Fitting a minibinder to a Rhododendron GDSL esterase/lipase

A surface that sets exposed backbone beside greasy side chains poses a double problem: a partner must satisfy the hydrogen-bonding groups while covering the nonpolar ones. On this Rhododendron GDSL esterase/lipase, the site comprised a strand edge, a neighboring helical face and loops bearing aromatic residues.

Target sequence: MGCLPGYLTLFRNKDQMHYDSNNCQRGLNTFTMLHNNHLQQALMELRLEFPHVQIVYGDYYKAFMALLRNRVLLGFRKETQMKACCGFGGPYNFHPAMMCGNRGIKVCSNPTEYIQWDGFQLTQEALKHIVEAFMSGRGYVYPEFKFPEVMHCKM

Starting binder, 84 residues: MSEALSFSFDVDGKDGDYAHVVAKLKDKDGTTVEVLIQNHKGKLYIFVIWVEINLKKKIDEKVKDIIKAIRDALKAVKDKQKKQ

Modelled complex:
Amino acid sequence: MGCLPGYLTLFRNKDQMHYDSNNCQRGLNTFTMLHNNHLQQALMELRLEFPHVQIVYGDYYKAFMALLRNRVLLGFRKETQMKACCGFGGPYNFHPAMMCGNRGIKVCSNPTEYIQWDGFQLTQEALKHIVEAFMSGRGYVYPEFKFPEVMHCKM
Amino acid sequence: MSEALSFSFDVDGKDGDYAHVVAKLKDKDGTTVEVLIQNHKGKLYIFVIWVEINLKKKIDEKVKDIIKAIRDALKAVKDKQKKQ
């Protein structure tokens, strides 16, 4: 996705035309959407091969973009929306030579206010909202599906 | 590390009607997909939770690798069910 601190750092462009209203890179998001469309087409063939298995596609990209649109209401800080909680500086707090997990790399003081963990992965708080979107019945999974009671571990 | 797509089962406690399986799919070109497979009351549910973009591979090649890994996981689960 074109919204991740790692990809935003590696593909940084000075021309604002390459960025959308959420400061995500348009080209990387277009590539992600095309990939996901091809994946969904291939999953249709897989459903034919295994007709007694219910294969549910979770639209992670759609759910993540909804998370970004509602980030303040969900308790995330505006100042950190594109910054990794664990990182080594720069506008996105990601440096490819100094990645999270190396000695001396700092973790932010309050991970629950960050969407981004390390430049490629989301925080647990952000992932919670993605899963809630999948379970919401609001078009984040295909086909629409009522998740089993065990997977309904929230309100 | 010559890891093609790797696949691991974390078999959590089978209590009642389900097992929880996490599949991590990683190839040598750095493509990573996390797929959650759940067996609940004899039904299998597959969620594609995470897709990282590997810009070195064409989209069709990435999708083909993901589908192969899912198919292999499904066959492994079915083989386990046949042994019941």

The binder laid its third strand along the target's strand and its helix against the target's helix. Each step mutated the reference, the best design so far, and was judged against it. All structures and effects described here came from modelling and remain unverified predictions.

Step 1, W50H, replaced a third-strand tryptophan that lay against target Y60, F120, Q121 and L122. Predicted affinity was essentially unchanged, and the reference stood. Histidine touched only Y60 but hydrogen-bonded to it, perhaps compensating for the lost surface.

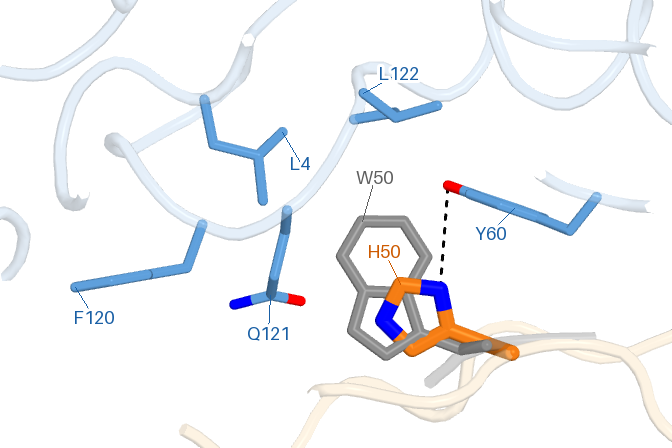
W50H near target Y60, F120, Q121 and L122, with the old side chain gray, the new one orange and target residues blue. In every panel, a dashed line is a polar contact in that particular model; only those that persist from model to model count as bonds in the text.

Step 2 combined K43Q, I46L and W50R on that strand. Binder K43 had no lasting contact, I46 touched target I55 and paired with the V56 backbone, and W50 covered the patch around target Y60. The variant was predicted to bind better and became the reference. Q43 hydrogen-bonded to the target H52 backbone, L46 added backbone pairing with target Q54, and R50 retained only Y60. A better-fastened strand was a plausible cause, though no single mutation could be credited.

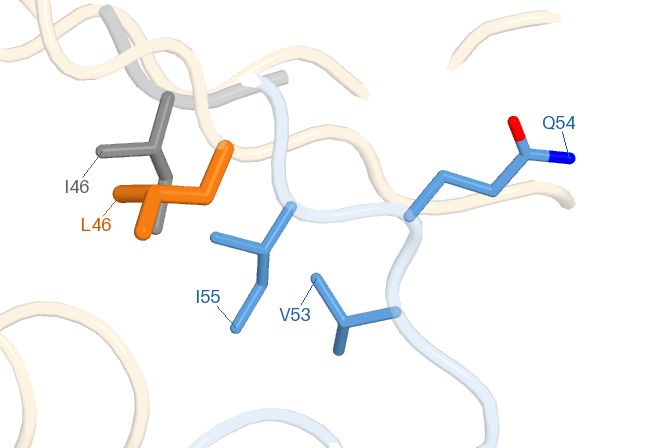
I46L beside target V53, Q54 and I55.

In step 3, L44M and L74E altered a strand leucine touching target V53 and a helix leucine touching target F50. Predicted affinity decreased sharply, and no reliable binding arrangement emerged. A carboxylate beside a phenyl ring was the likelier culprit, although methionine may have contributed.

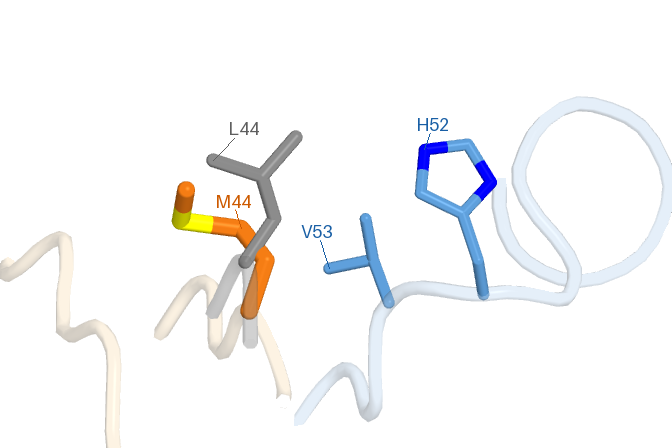
L44M beside target H52 and V53.

Step 4 paired L44N, again beside target V53, with F47Y, whose original ring rested on target V56, F145, F147 and M151. The pair underperformed in silico. N44 preserved the strand pairing, while Y47 lost M151. Both mutations brought polar groups to nonpolar neighbors, possibly at a cost in desolvation.

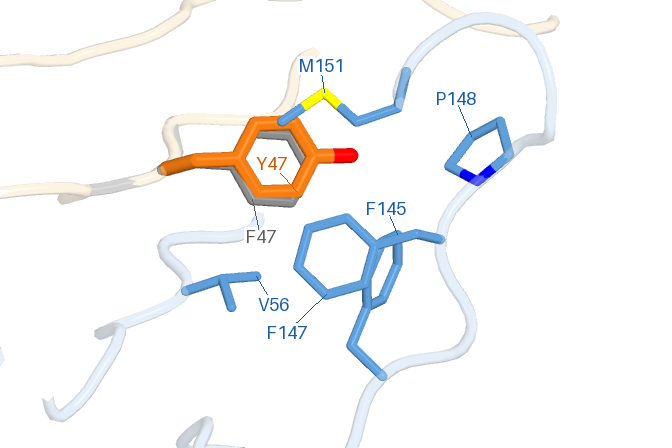
F47Y among target V56, F145, F147 and M151.

Step 5 introduced H20R, at a loop residue touching target K154, and R50H, beside target Y60. Predicted affinity increased, and both were carried forward. R20 only grazed K154, H50 stayed on Y60, and binder L74 regained a contact with target V53 lost in step 2. These small shifts offered no clear explanation.

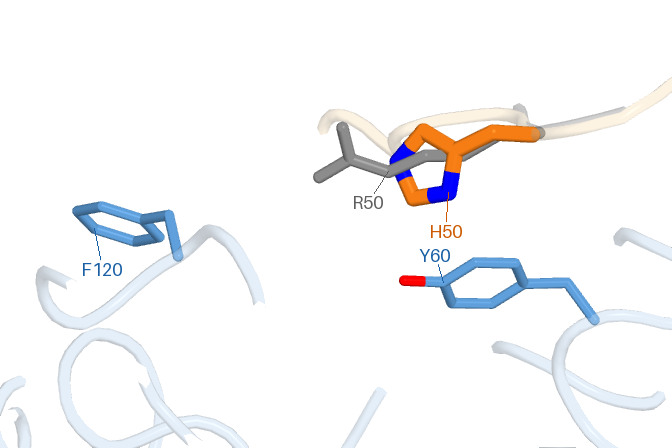
R50H near target Y60 and F120.

Step 6, Y45K, exchanged a strand tyrosine that lay across target Q54, F145 and M151. It was computed to be strongly unfavorable. Lysine retained only F145, and binder Q43 lost its hydrogen bond to target H52. A flexible, charged chain was probably a poor substitute for a broad ring here.

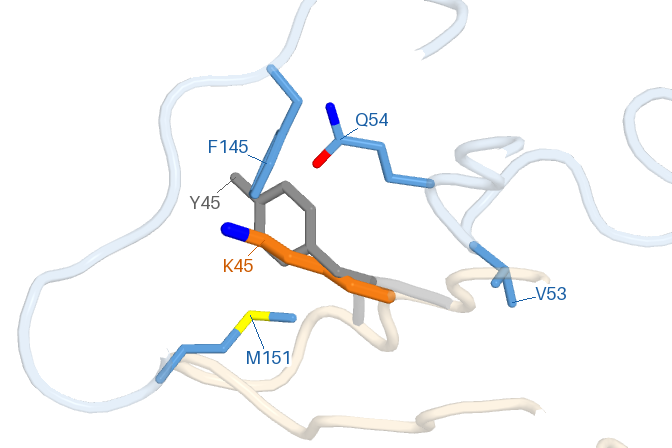
Y45K beside target Q54, F145 and M151.

Step 7 brought together R20P, Y45F and L46R. Binder R20 had brushed target K154, Y45 had covered target Q54, F145 and M151, and L46 had sat on target I55. The variant was predicted to bind far worse, and the model could not place it with confidence. Arginine facing isoleucine seemed the greatest mismatch, but the mutations were not separated.

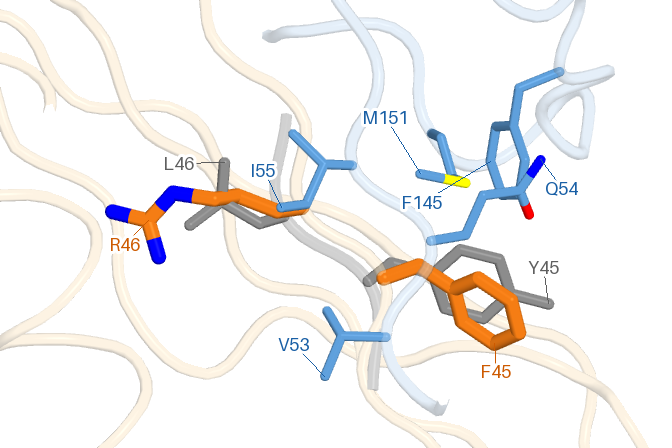
Y45F and L46R near target Q54, I55, F145 and M151.

In step 8, I53L changed a loop residue touching target F31, T32 and H35, and I59D a helix residue touching target F31, L34, H35 and H38. The variant performed about as well in silico and was not adopted. L53 shifted toward target Y7 and F120, while D59 hydrogen-bonded to both histidines and binder D60 lost its bond to H38. New polar contacts may have offset the lost packing.

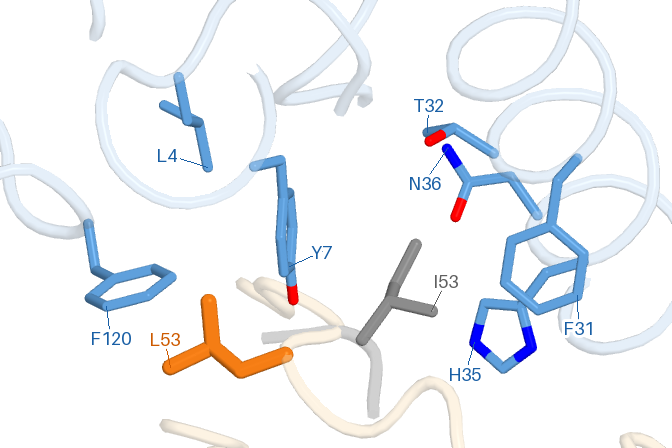
I53L among target Y7, F31, T32, H35 and F120.

Step 9, E52M, replaced a loop glutamate that scarcely reached target Q121. Predicted affinity decreased. Methionine found target F120, while binder L74 lost target V53; the added nonpolar contact apparently brought no net benefit, for reasons the contacts left unclear.

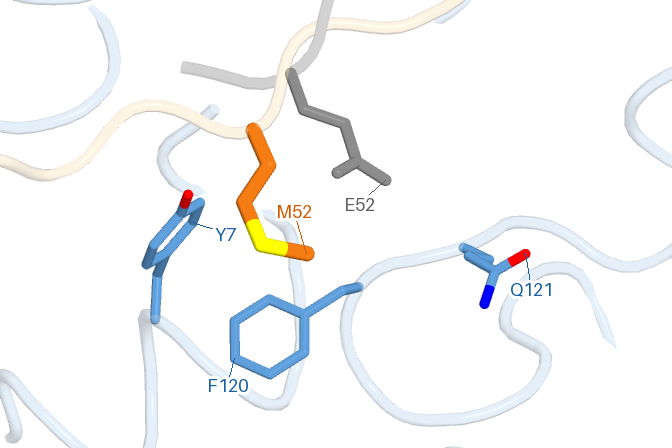
E52M near target Y7, F120 and Q121.

Step 10 combined L46R, facing target I55, with V48I, at a valine that touched target L43 and Y57 and paired with the backbone of V56 and G58. The combination underperformed badly in silico, yielding no dependable complex. This second such result with R46 suggested that a long, charged side chain disrupted the strand interface, though isoleucine might also have crowded it.

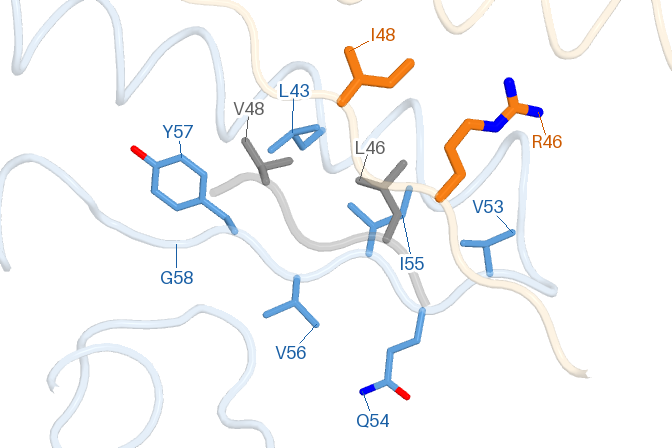
V48I and L46R, overlaid on the reference pose, near target L43, I55, V56, Y57 and G58.

Step 11 made I66M, where the binder helix met target L39. The mutation was computed to be unfavorable. Methionine touched target H35 instead, suggesting that the compact, branched isoleucine had suited the neighboring leucine better.

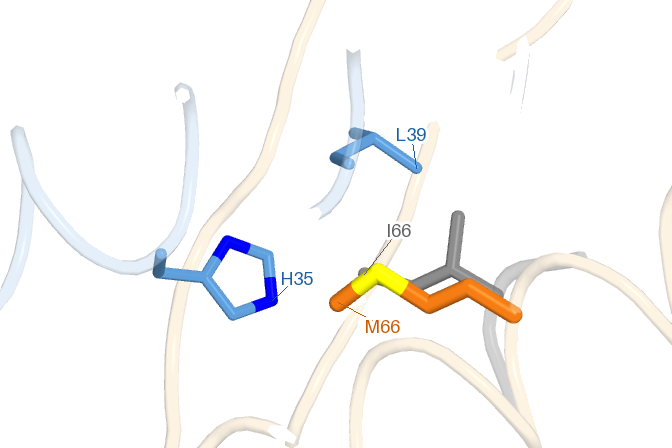
I66M beside target H35 and L39.

Step 12 joined L44N, beside target V53, with V63A and I67A in the helix. Binder V63 had touched target H38 and L39, and I67 target A42, L43 and L46. Predicted affinity decreased steeply, and the binder's placement became uncertain. The alanines probably hollowed out the contact between the helices, although N44 may have shared responsibility.

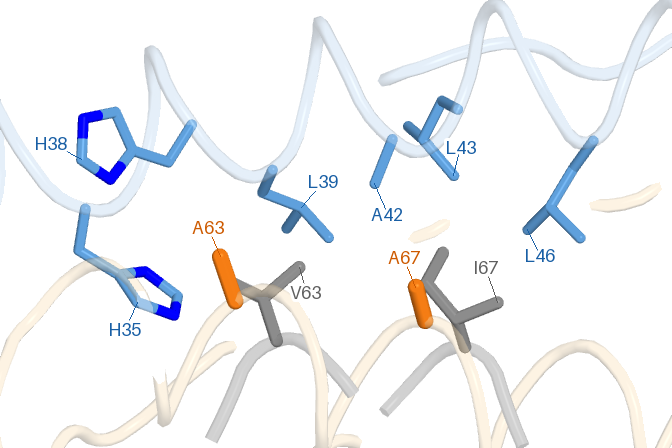
V63A and I67A facing target H38, L39, A42, L43 and L46.

In step 13, L36F altered a second-strand residue that skimmed target K154 and M155, and I70Q a helix residue resting on target L46. The pair was predicted to bind much worse, with no trustworthy docking. An amide against leucine was a plausible cause, but the bulkier F36 could not be excluded.

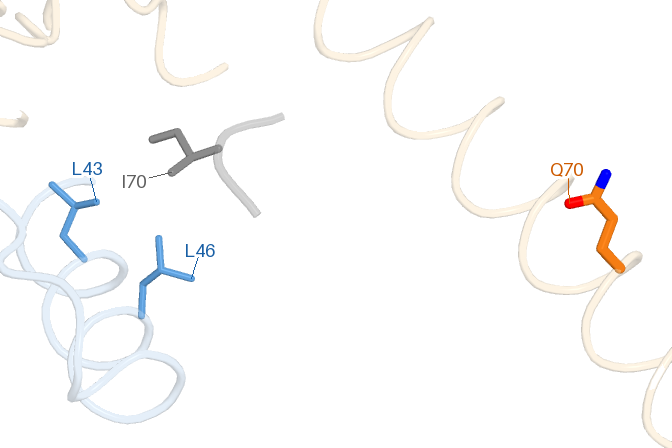
I70Q, overlaid on the reference pose, near target L43 and L46.

Step 14 introduced H40Y and L55F. Binder H40, on the second strand, had hardly touched target M151, while L55 nestled among target Y7, F11, L28 and F31. This variant outperformed the reference in silico and replaced it. Y40 covered target P148, V150 and M151, F55 added target M1 to its neighbors, and binder E52 hydrogen-bonded to the M1 backbone. Either larger ring, or both, may have helped by burying more nonpolar surface.

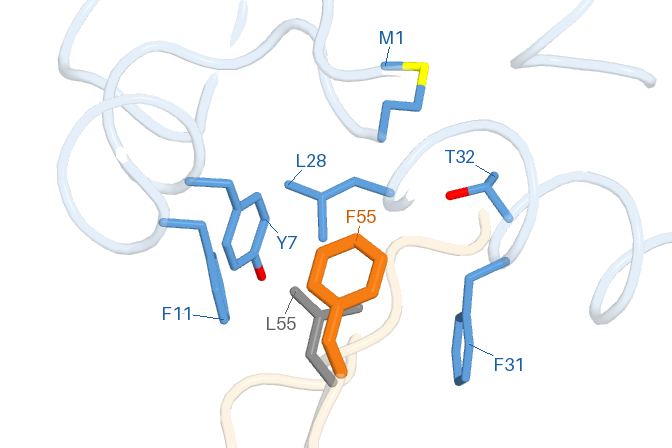
L55F among target M1, Y7, F11, L28 and F31.

Step 15 tested L36Y, near target K154 and M155, with K78Y, at a helix position lacking persistent contacts. Predicted affinity held roughly level, so neither was kept. Y78 reached target F50 and V53, but Y36 made no stable contact and binder I66 lost target L39, so gains and losses may have cancelled.

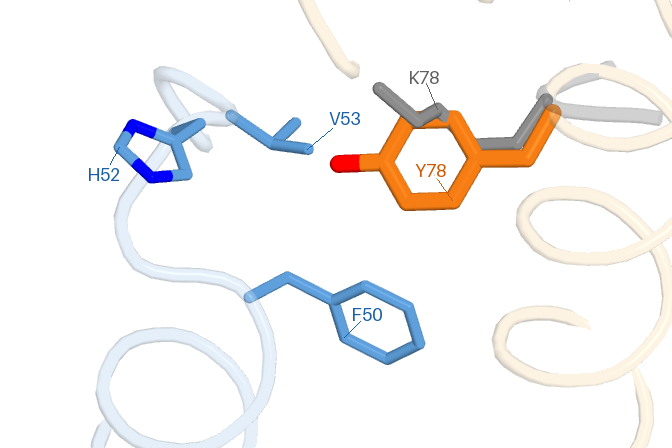
K78Y near target F50, H52 and V53.

Step 16 comprised Y18F, L46I and I59M. Binder Y18 had touched target K154, L46 target I55, and I59 target F31, L34, H35 and H38. The set was computed to be highly unfavorable. All these contacts survived, and I46 even added target V53, so the contacts did not explain the loss.

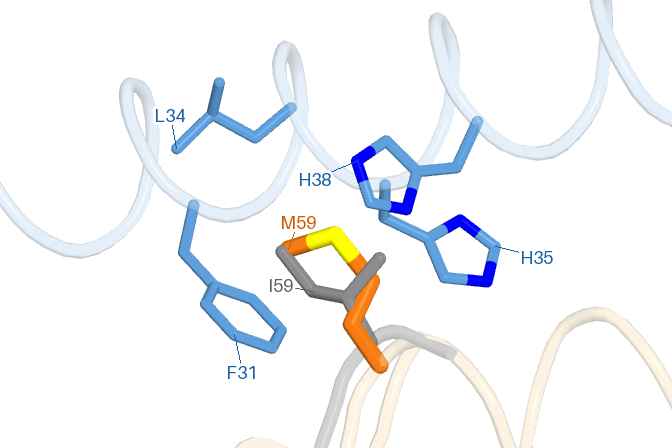
I59M beside target F31, L34, H35 and H38.

Step 17, K62N, shortened a helix residue lying against target H35. Predicted affinity increased, and the mutation was retained. Asparagine still touched H35, while binder E52 lost its bond to target M1. No new contact accounted for the gain, though removing a flexible positive charge beside histidine may have helped.

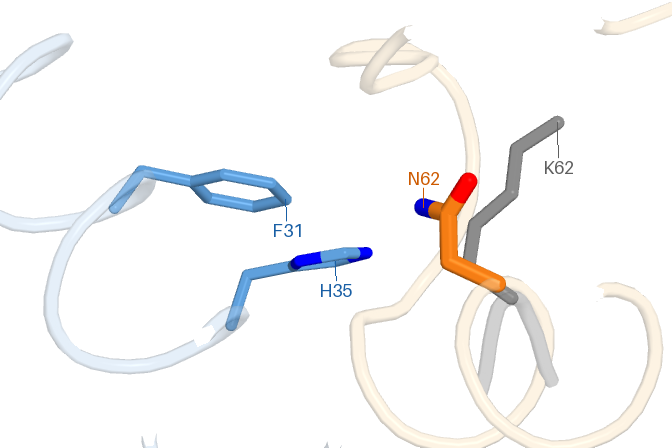
K62N near target F31 and H35.

Step 18 combined Y40F, on target P148, V150 and M151, with F47Y, on target V56, F145 and F147. The variant was predicted to bind about equally well, and the reference remained. F40 retained only P148, whereas Y47 kept its neighbors. Tyrosine thus seemed tolerable at position 47, pointing tentatively to L44N as the liability in step 4.

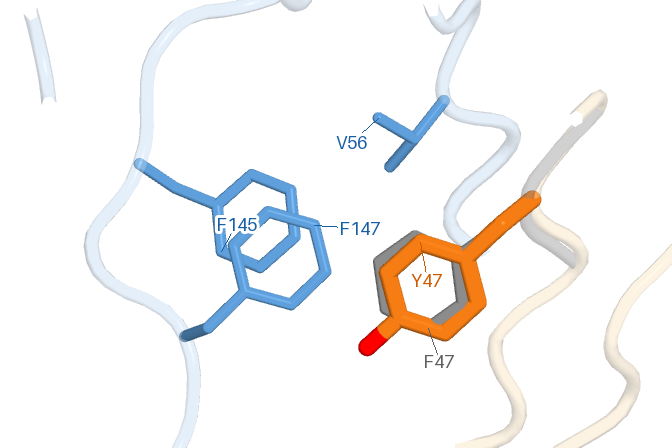
F47Y beside target V56, F145 and F147.

The best design overall came from step 17 and carried H20R, H40Y, K43Q, I46L, W50H, L55F and K62N. It was predicted to bind far better than the starting binder, with a confidently modelled interface.

Final sequence: MSEALSFSFDVDGKDGDYARVVAKLKDKDGTTVEVLIQNYKGQLYLFVIHVEINFKKKIDENVKDIIKAIRDALKAVKDKQKKQ

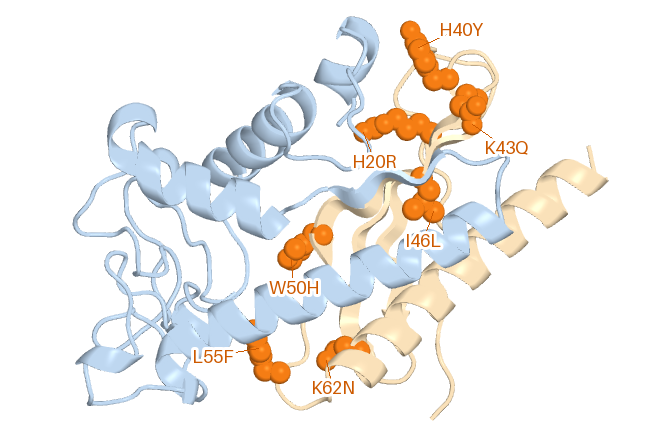
The final complex, with the target pale blue, the binder pale orange and side chains differing from the start as orange spheres.

Taken together, the predictions favored a binder strand paired with target Q54, V56 and G58 through nonpolar L44, L46 and V48, with Q43 hydrogen-bonding to the target H52 backbone. They favored aromatic rings at binder positions 40, 45 and 47, over the target's surface from F145 to M151, and at position 55, among target Y7, F11 and F31. Histidine sufficed at binder position 50.

Along the helix, the favored designs kept aliphatic V63, I66, I67, I70 and L74 against the target's nonpolar stretch from L39 to F50. Polar residues bordered it, with binder D60 bonding to target H38, neutral N62 beside target H35, and R71 forming a salt bridge with target E49. The predictions argued against lysine at binder position 45 and methionine at 52 or 66. Less directly, since these changes came in combinations, they also disfavored arginine at 46, polar side chains at 44, 70 or 74, and trimming 63 and 67 to alanine.